Our target was a family 25 glycosyl transferase from Pseudomonadota, or possibly one domain of it. The site lay along a strand near its C-terminus and on a neighbouring helix, and the binder was an 86-residue miniprotein. All structures and binding effects here were computed, and would need confirming by experiment.

The target sequence: MGFSIYYTAKRDTPLTPIESQRIDAIAQSFDVIADIERYAHTGKGLNWESFTRYEASRLTGAGVFSGATALPDNKPFAMHKGARHWIGCLNRIHREVLADAKWSVQIEDDALLWDDKHGWHDNASSGLAALWLGCLLSSRFRLFTRSA

The starting binder: MKNYKIRIYKRKVKYGKETFPKGSRAVLDENGEPVGFITPKDEIWVDIEGKSNKELISITKFMRSKVNDPESKELAQDYIEMLKAN

A model of the two together, with the target as the first chain:
Amino acid sequence: MGFSIYYTAKRDTPLTPIESQRIDAIAQSFDVIADIERYAHTGKGLNWESFTRYEASRLTGAGVFSGATALPDNKPFAMHKGARHWIGCLNRIHREVLADAKWSVQIEDDALLWDDKHGWHDNASSGLAALWLGCLLSSRFRLFTRSA
Amino acid sequence: MKNYKIRIYKRKVKYGKETFPKGSRAVLDENGEPVGFITPKDEIWVDIEGKSNKELISITKFMRSKVNDPESKELAQDYIEMLKAN
């Protein structure tokens, strides 16, 4: 339950074994298993979930890489921290392995845009602040706007 | 670096759609306009309207320095780090 980031890359040629191994290596460099174990043992930190890459049997059409990963949501800014983390992972996969693929990346109903310099980012008109305002539930720290 | 000032309200104050309890401190910019509020319980409220990330970092650093509550300080620092990452 909660918000997830969804990603799909499509191209005409299947992944080579080297490309597939590179995707896994990048995802491994962003793994959060230690953070998951810390949260389970202490209740401290974010309620991370591991990066998900769908197996080939789940891929359709020209899809060569796809998955969905739940964002942490147990604290103010958790979803933003999670989104930044997994966007970083997806930026590297895009740049280093699948730059020529046709990509779709979205957080729930919000499609992200690709920029060669900045990577995946949300629509500038809505901004990250607007997207994340609803998950700031702490009484200790709040963001607000005077007019809306 | 901007200079901020604090004004303490001895009565309940309404600012936009929000109401802040008696004893709240408004953080004011150089023009005397509120950019945030600190409640008597050290709760931090930041007005994000029309402000750049650099301005929000500046405001939040000032407000973090004016509260004693450890959770309020931690959350303010988390927000600063989020803003710097963007």
């Amino acid at each position: 339950m909660g918000f997830s980031i969804y990603y799909t890359a499509k191209r005409d040629t299947p992944l080579t074994p080297i490309e597939s191994q590179r995707i896994d290596a990048i995802a491994q460099s962003f793994d959060v298993i230690a953070d998951i174990e810390r949260y389970a043992h202490t209740g401290k930190g974010l309620n991370w979930e591991s990066f998900t890459r769908y197996e080939a049997s789940r891929l359709t059409g020209a899809g060569v890489f796809s998955g969905a990963t739940a964002l942490p949501d147990n604290k103010p800014f958790a979803m933003h921290k999670g989104a930044r983390h997994w966007i970083g992972c997806l930026n590297r996969i895009h740049r280093e392995v699948l730059a020529d693929a046709k990509w779709s990346v979205q957080i729930e109903d919000d499609a992200l845009l690709w920029d060669d310099k900045h990577g995946w980012h949300d629509n500038a008109s809505s901004g990250l602040a607007a997207l994340w305002l609803g998950c700031l539930l702490s009484s200790r720290f709040r963001l607000f706007t005077r007019s809306a | 670096m901007k200079n901020y000032k604090i004004r303490i309200y001895k009565r309940k104050v309404k600012y936009g759609k929000e109401t802040f309890p008696k004893g709240s401190r408004a953080v004011l910019d150089e023009n005397g306009e509120p950019v945030g509020f600190i409640t008597p319980k050290d709760e931090i409220w930041v007005d994000i309207e029309g402000k750049s990330n650099k301005e929000l970092i500046s405001i939040t650093k000032f407000m973090r320095s004016k509260v004693n509550d450890p959770e309020s300080k931690e959350l303010a620092q988390d927000y600063i780090e989020m803003l710097k990452a963007n």

In the starting model, binder residues 44 to 48 paired backbone to backbone with the target's R140 to F144, while the binder's second helix rested on the target's F77 and F141. Each variant was made from the template, the best design up to that point. Edits always refer to the binder.

We began with E49->F, L75->K, M82->L and A85->D, and the binder was predicted to far outperform the template. The pose shifted. Binder E49 had hydrogen-bonded to the target's R146 and S147; the phenylalanine instead lay against the target's H118, H121, R146 and A148, a plausible home for an aromatic ring. Binder D85 formed a salt bridge with target R38, while binder K75 and L82 kept touching target F141 and F77 respectively. No single edit could be credited, and all four entered the template.

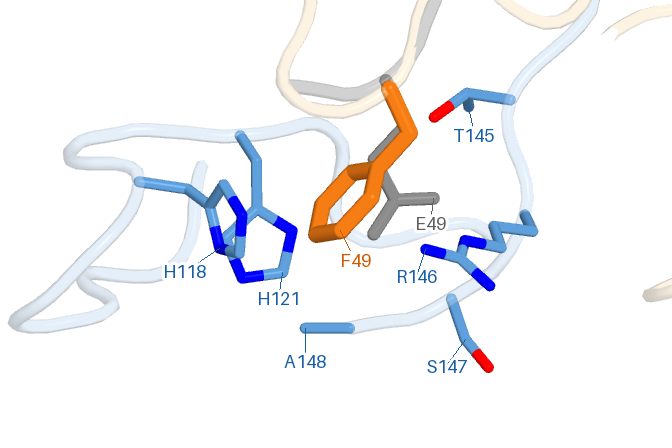
E49->F beside target H118, H121 and R146, with the old side chain gray, the new one orange and the target's residues blue. Dashes in these pictures mark polar contacts in a single prediction; the discussion ignores those that don't recur across predictions.

After V46->T and L56->D, predicted affinity stood far below the template's. No reliable pose emerged. Binder V46 had sat in the paired strand against target F141, and L56 had only grazed target R84. Making these hydrophobic positions polar may have disturbed the pairing or the binder's own fold.

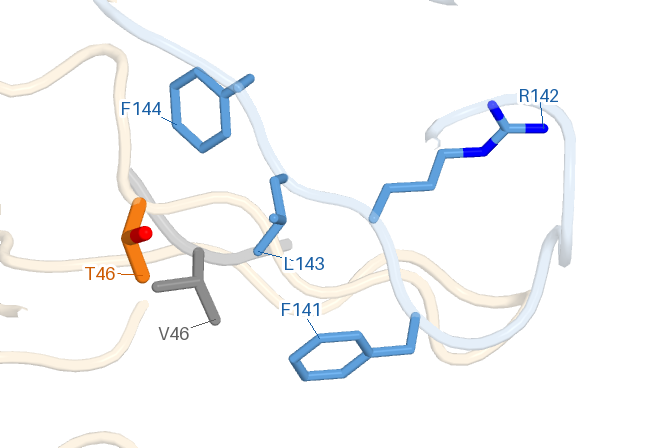
V46->T overlaid on the earlier pose, by target F141 to F144.

The variant with W45->Y and F49->E was expected to lose a great deal of affinity. Binder Y45 touched target R142 and F144 just as tryptophan had. The glutamate, though, regained its old hydrogen bonds and left target H118 and H121 as the pose shifted, making the missing ring the likelier cause.

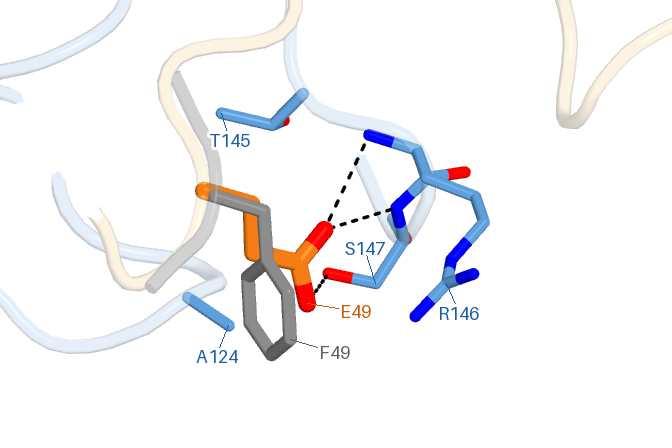
F49->E near target T145, R146 and S147.

What W45->Y, D47->N, F49->Y and N53->D did to predicted binding was improve it. Binder Y49 stayed against the target's histidines and added a hydrogen bond to target D115. At binder position 53, a hydrogen bond to target R84 became a salt bridge, while positions 45 and 47 kept their contacts. This became the template, and Y45's presence in it further implicated E49 in the previous loss.

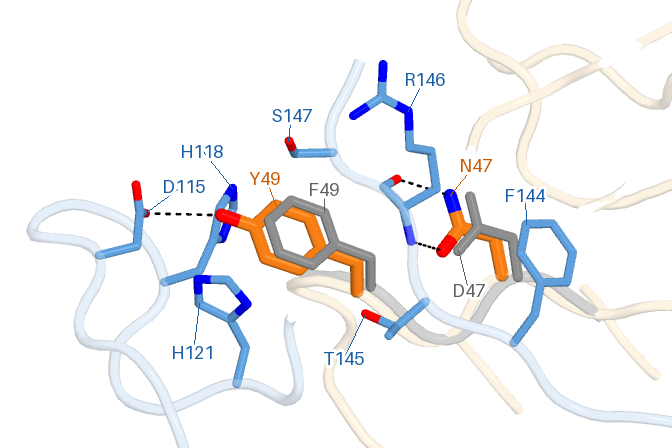
F49->Y and D47->N with target D115, H118, H121 and F144.

With K17->E, K41->D, K75->I and Y79->F, the binder fell far short of the template in the prediction. Its placement was too uncertain to read new contacts. The edits removed the hydroxyl through which binder Y79 had bonded to target H80, along with three positive charges, so the blame could not be assigned.

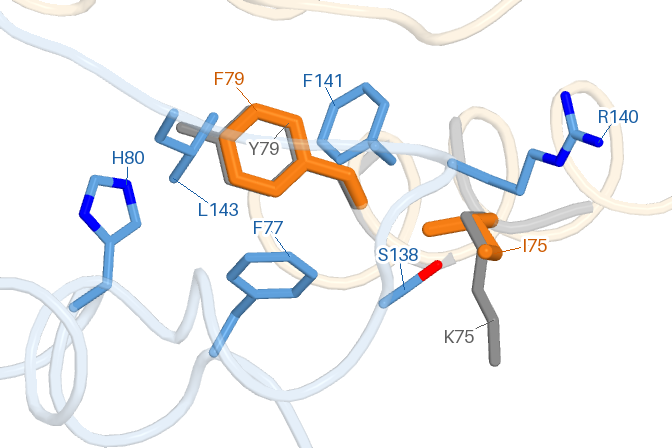
Y79->F and K75->I overlaid on the earlier pose, near target F77, H80 and F141.

Computed affinity after E33->R, K51->H, D53->E and D85->E stood below the template's. The longer acids changed partners: binder residue 53 went from target R84 to K81, and residue 85 from target R38 to K75. Binder N86 also lost contacts with target D35 and K81. A new hydrogen bond from binder R33 to the target's R146 backbone apparently did not compensate.

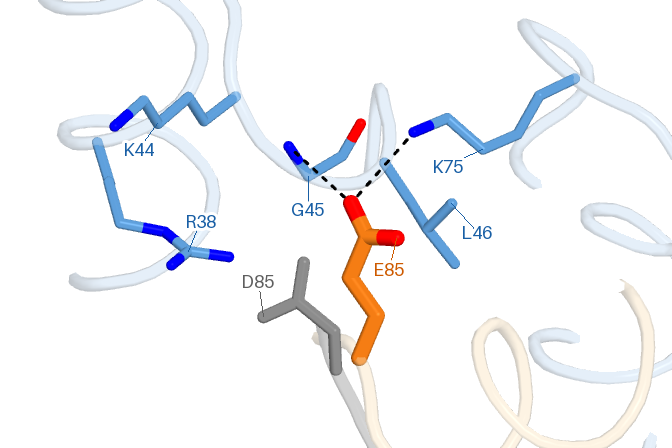
D85->E among target R38, G45 and K75.

The I48->V, Y49->F, L83->F and D85->S variant was predicted to lose much of its affinity. It had no dependable pose. Binder I48 had touched target H80 and L143, which a shorter valine might not reach, and serine lacked the charge to pair with target R38. Either could have contributed.

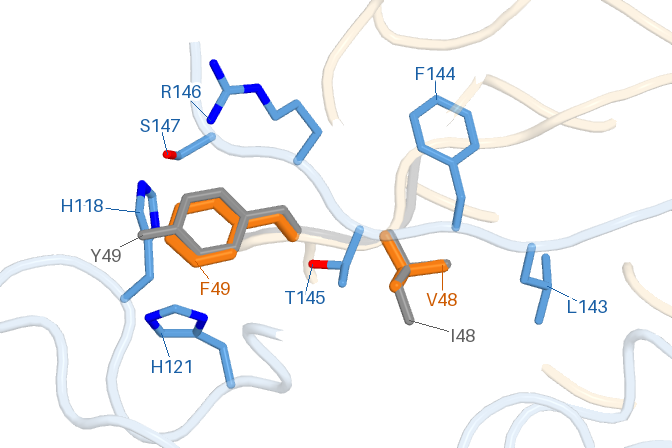
Y49->F and I48->V overlaid on the earlier pose, by target H118, H121 and L143.

The modelled effect of Y15->N, K41->Y, S52->E and N86->Y was to reduce binding sharply. The model could not settle on a placement. Binder Y15 had lain on target F144 and R146, and binder N86 had nestled among target D35, L46, W48 and K81. Losing a ring at the first and adding one at the second were both plausible problems.

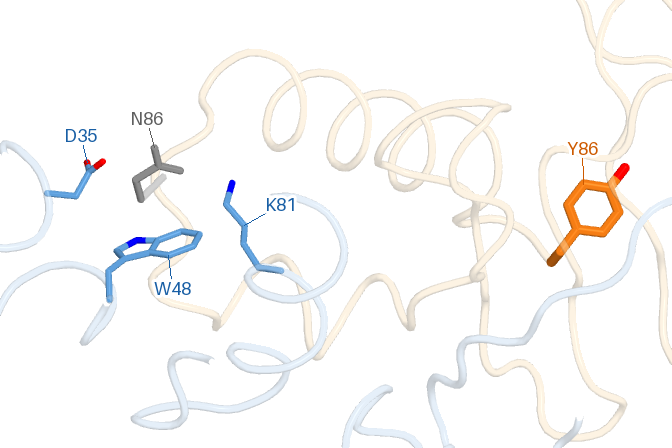
N86->Y overlaid on the earlier pose, near target D35, W48 and K81.

With K75->L and L82->M, the binder was predicted to perform like the template, which stayed in place. Both positions returned to their starting residues, and still touched target F141 and F77 respectively. That suggested the first variant's gain had owed more to binder positions 49 and 85.

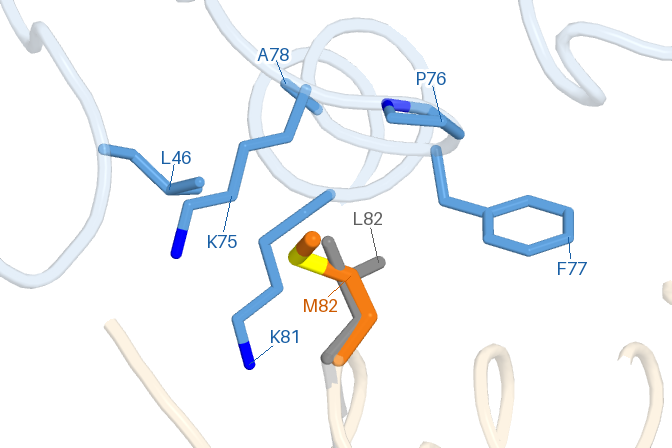
L82->M with target L46, K75 and F77.

After Y15->H, E18->A, F37->W and L56->M, estimated affinity stood far below the template's. Binder A18 lost touch with target F144, but H15 and W37 still reached it, and M56 remained marginal. The fit around target F144 may have suffered, though the contacts hardly explained so large a drop.

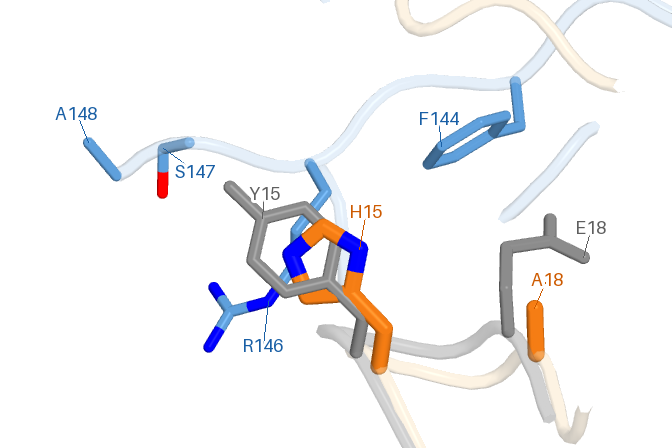
Y15->H and E18->A near target F144 and R146.

The variant carrying K17->G, K41->D, D69->N and D85->A was expected to lose affinity. Binder residues 69 and 85 gave up their salt bridges to target R140 and R38, and residue 17 left target S125. Binder D41 kept the backbone hydrogen bond to target R140. The lost charge pairs offered the simplest reading.

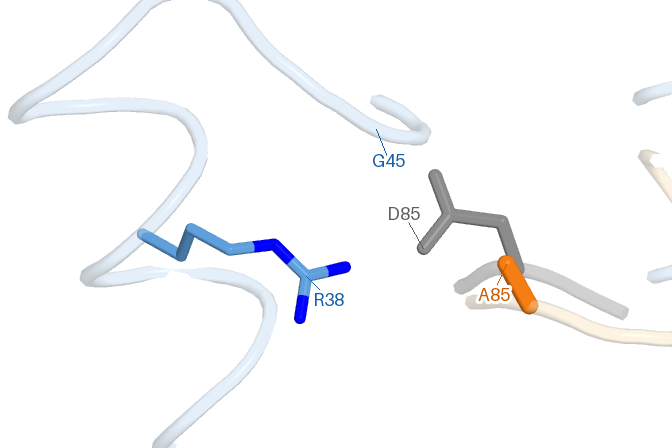
D85->A beside target R38 and G45.

What E18->K, K75->I, Y79->F and L83->M did to computed binding was reduce it. Binder F79 kept the tyrosine's packing but lost its hydrogen bond to target H80, and I75 traded target S138 for F77. Binder K18 still touched target F144, and M83 reached target R84. Both variants containing I75 and F79 had now fared poorly, though neither separated the two.

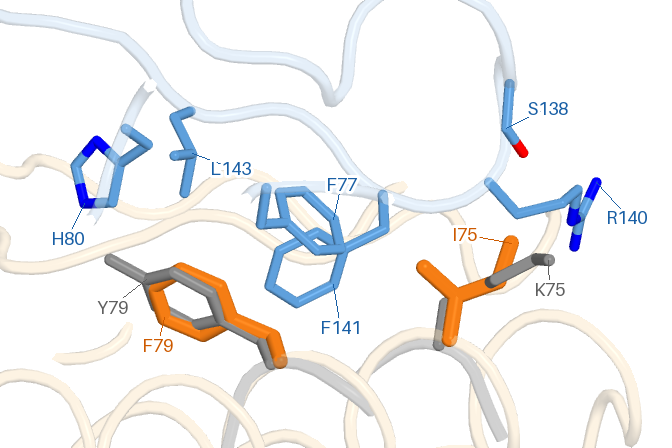
Y79->F and K75->I with target F77, H80, S138 and F141.

With N47->E and D69->W, the binder was predicted to underperform the template badly. No trustworthy pose was found. Binder N47 had touched target F144 and hydrogen-bonded to the R146 backbone. Since an acid had been tolerated there earlier, I would suspect glutamate's length, or the bulky tryptophan displacing the salt bridge to target R140.

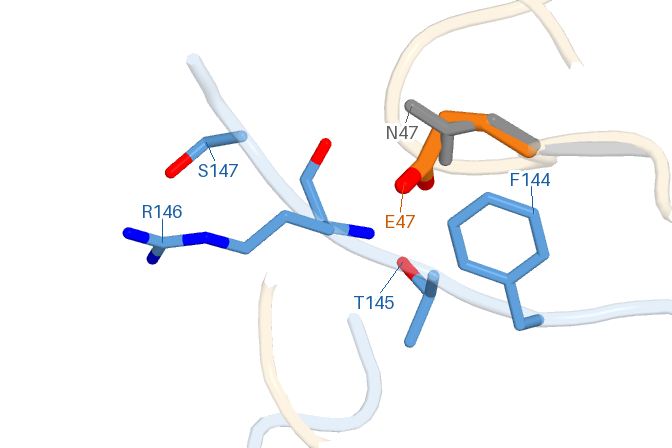
N47->E overlaid on the earlier pose, by target F144 to S147.

Predicted affinity after K41->H and Y49->F stood level with the template's, so neither edit was kept. Binder residue 41 bonded to target R140 through its backbone, which histidine preserved. Binder F49 lost the hydrogen bond to target D115 but kept its packing, suggesting that the ring mattered more than the hydroxyl.

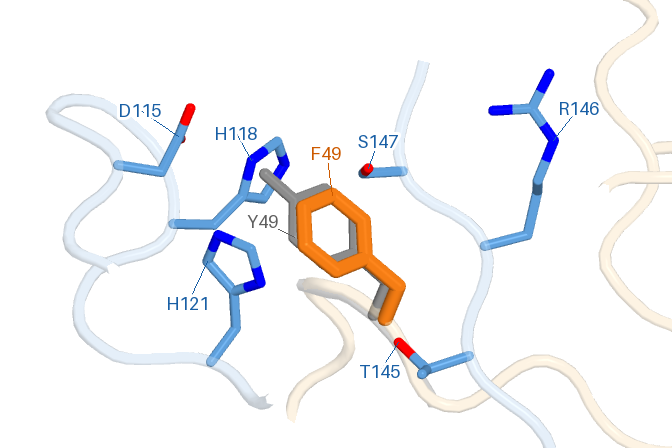
Y49->F with target D115, H118 and H121.

The K17->N and Y49->F variant was predicted to gain affinity. Binder K17 had merely touched target S125; asparagine rested on target A124 and hydrogen-bonded to the T145 backbone through both its side chain and its main chain. Binder F49 again gave up target D115. As that edit had just appeared in a neutral variant, N17 was the probable source of the gain. Both were carried forward.

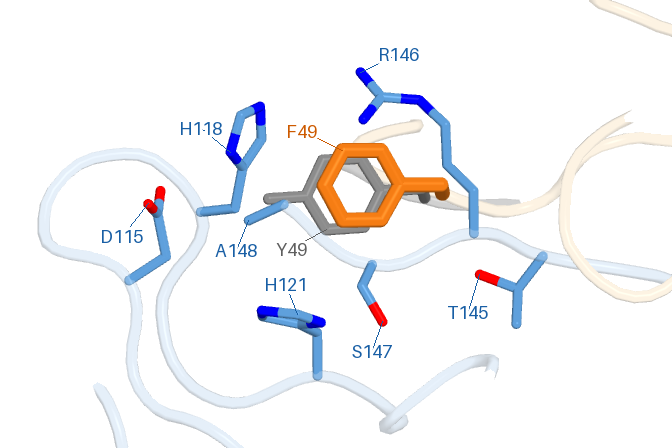
Y49->F beside target H118, H121, R146 and A148.

The computed effect of D42->E, I44->R, F49->K and Y79->W was a steep reduction in binding. The pose could not be established. Binder D42 had been peripheral, but I44 and Y79 had both lain against target F141, and F49 against the histidines. Putting charges or extra bulk into those contacts probably disrupted them.

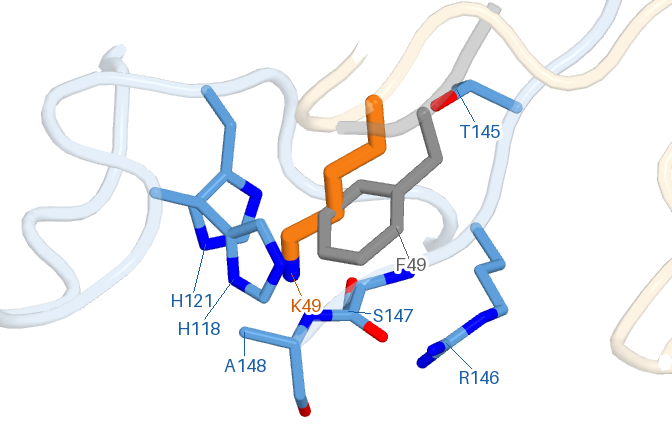
F49->K overlaid on the earlier pose, near target H118, H121 and R146.

The best design overall was therefore the one that introduced N17. It differed from the start by K17->N, W45->Y, D47->N, E49->F, N53->D, L75->K, M82->L and A85->D, and was predicted to bind far better, with a confidently modelled interface.

Its sequence: MKNYKIRIYKRKVKYGNETFPKGSRAVLDENGEPVGFITPKDEIYVNIFGKSDKELISITKFMRSKVNDPESKEKAQDYIELLKDN

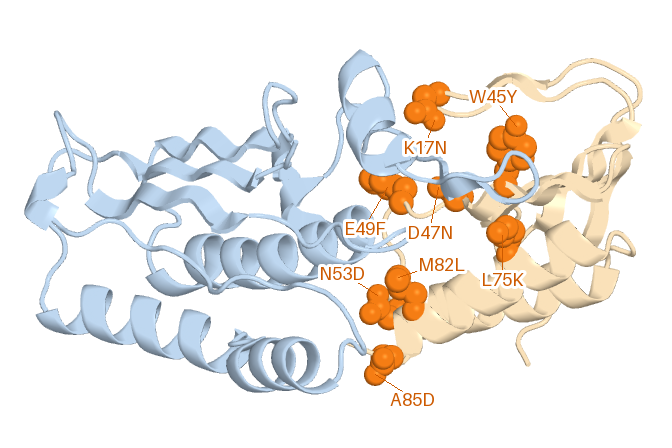
The final complex, with the target pale blue, the binder pale orange and side chains differing from the start as orange spheres.

So what did this target want? The predictions favored a paired strand with hydrophobic I44, V46 and I48 on the binder, facing the target's F141 and L143. They favored phenylalanine or tyrosine at binder position 49 against the target's histidines, and asparagine at 17 to meet the target's backbone. The best designs also kept binder Y15, E18 and F37 around target F144, Y79 beside target H80, and N86 by target D35. Aspartates at binder positions 53, 69 and 85 answered the target's R84, R140 and R38, while positions 41, 45, 75 and 82 allowed some latitude.

The predictions disfavored a charge at binder position 49, polar replacements for the strand's hydrophobic residues, and lengthening or neutralizing those aspartates. Because these edits always came in groups, each of those warnings remained an inference.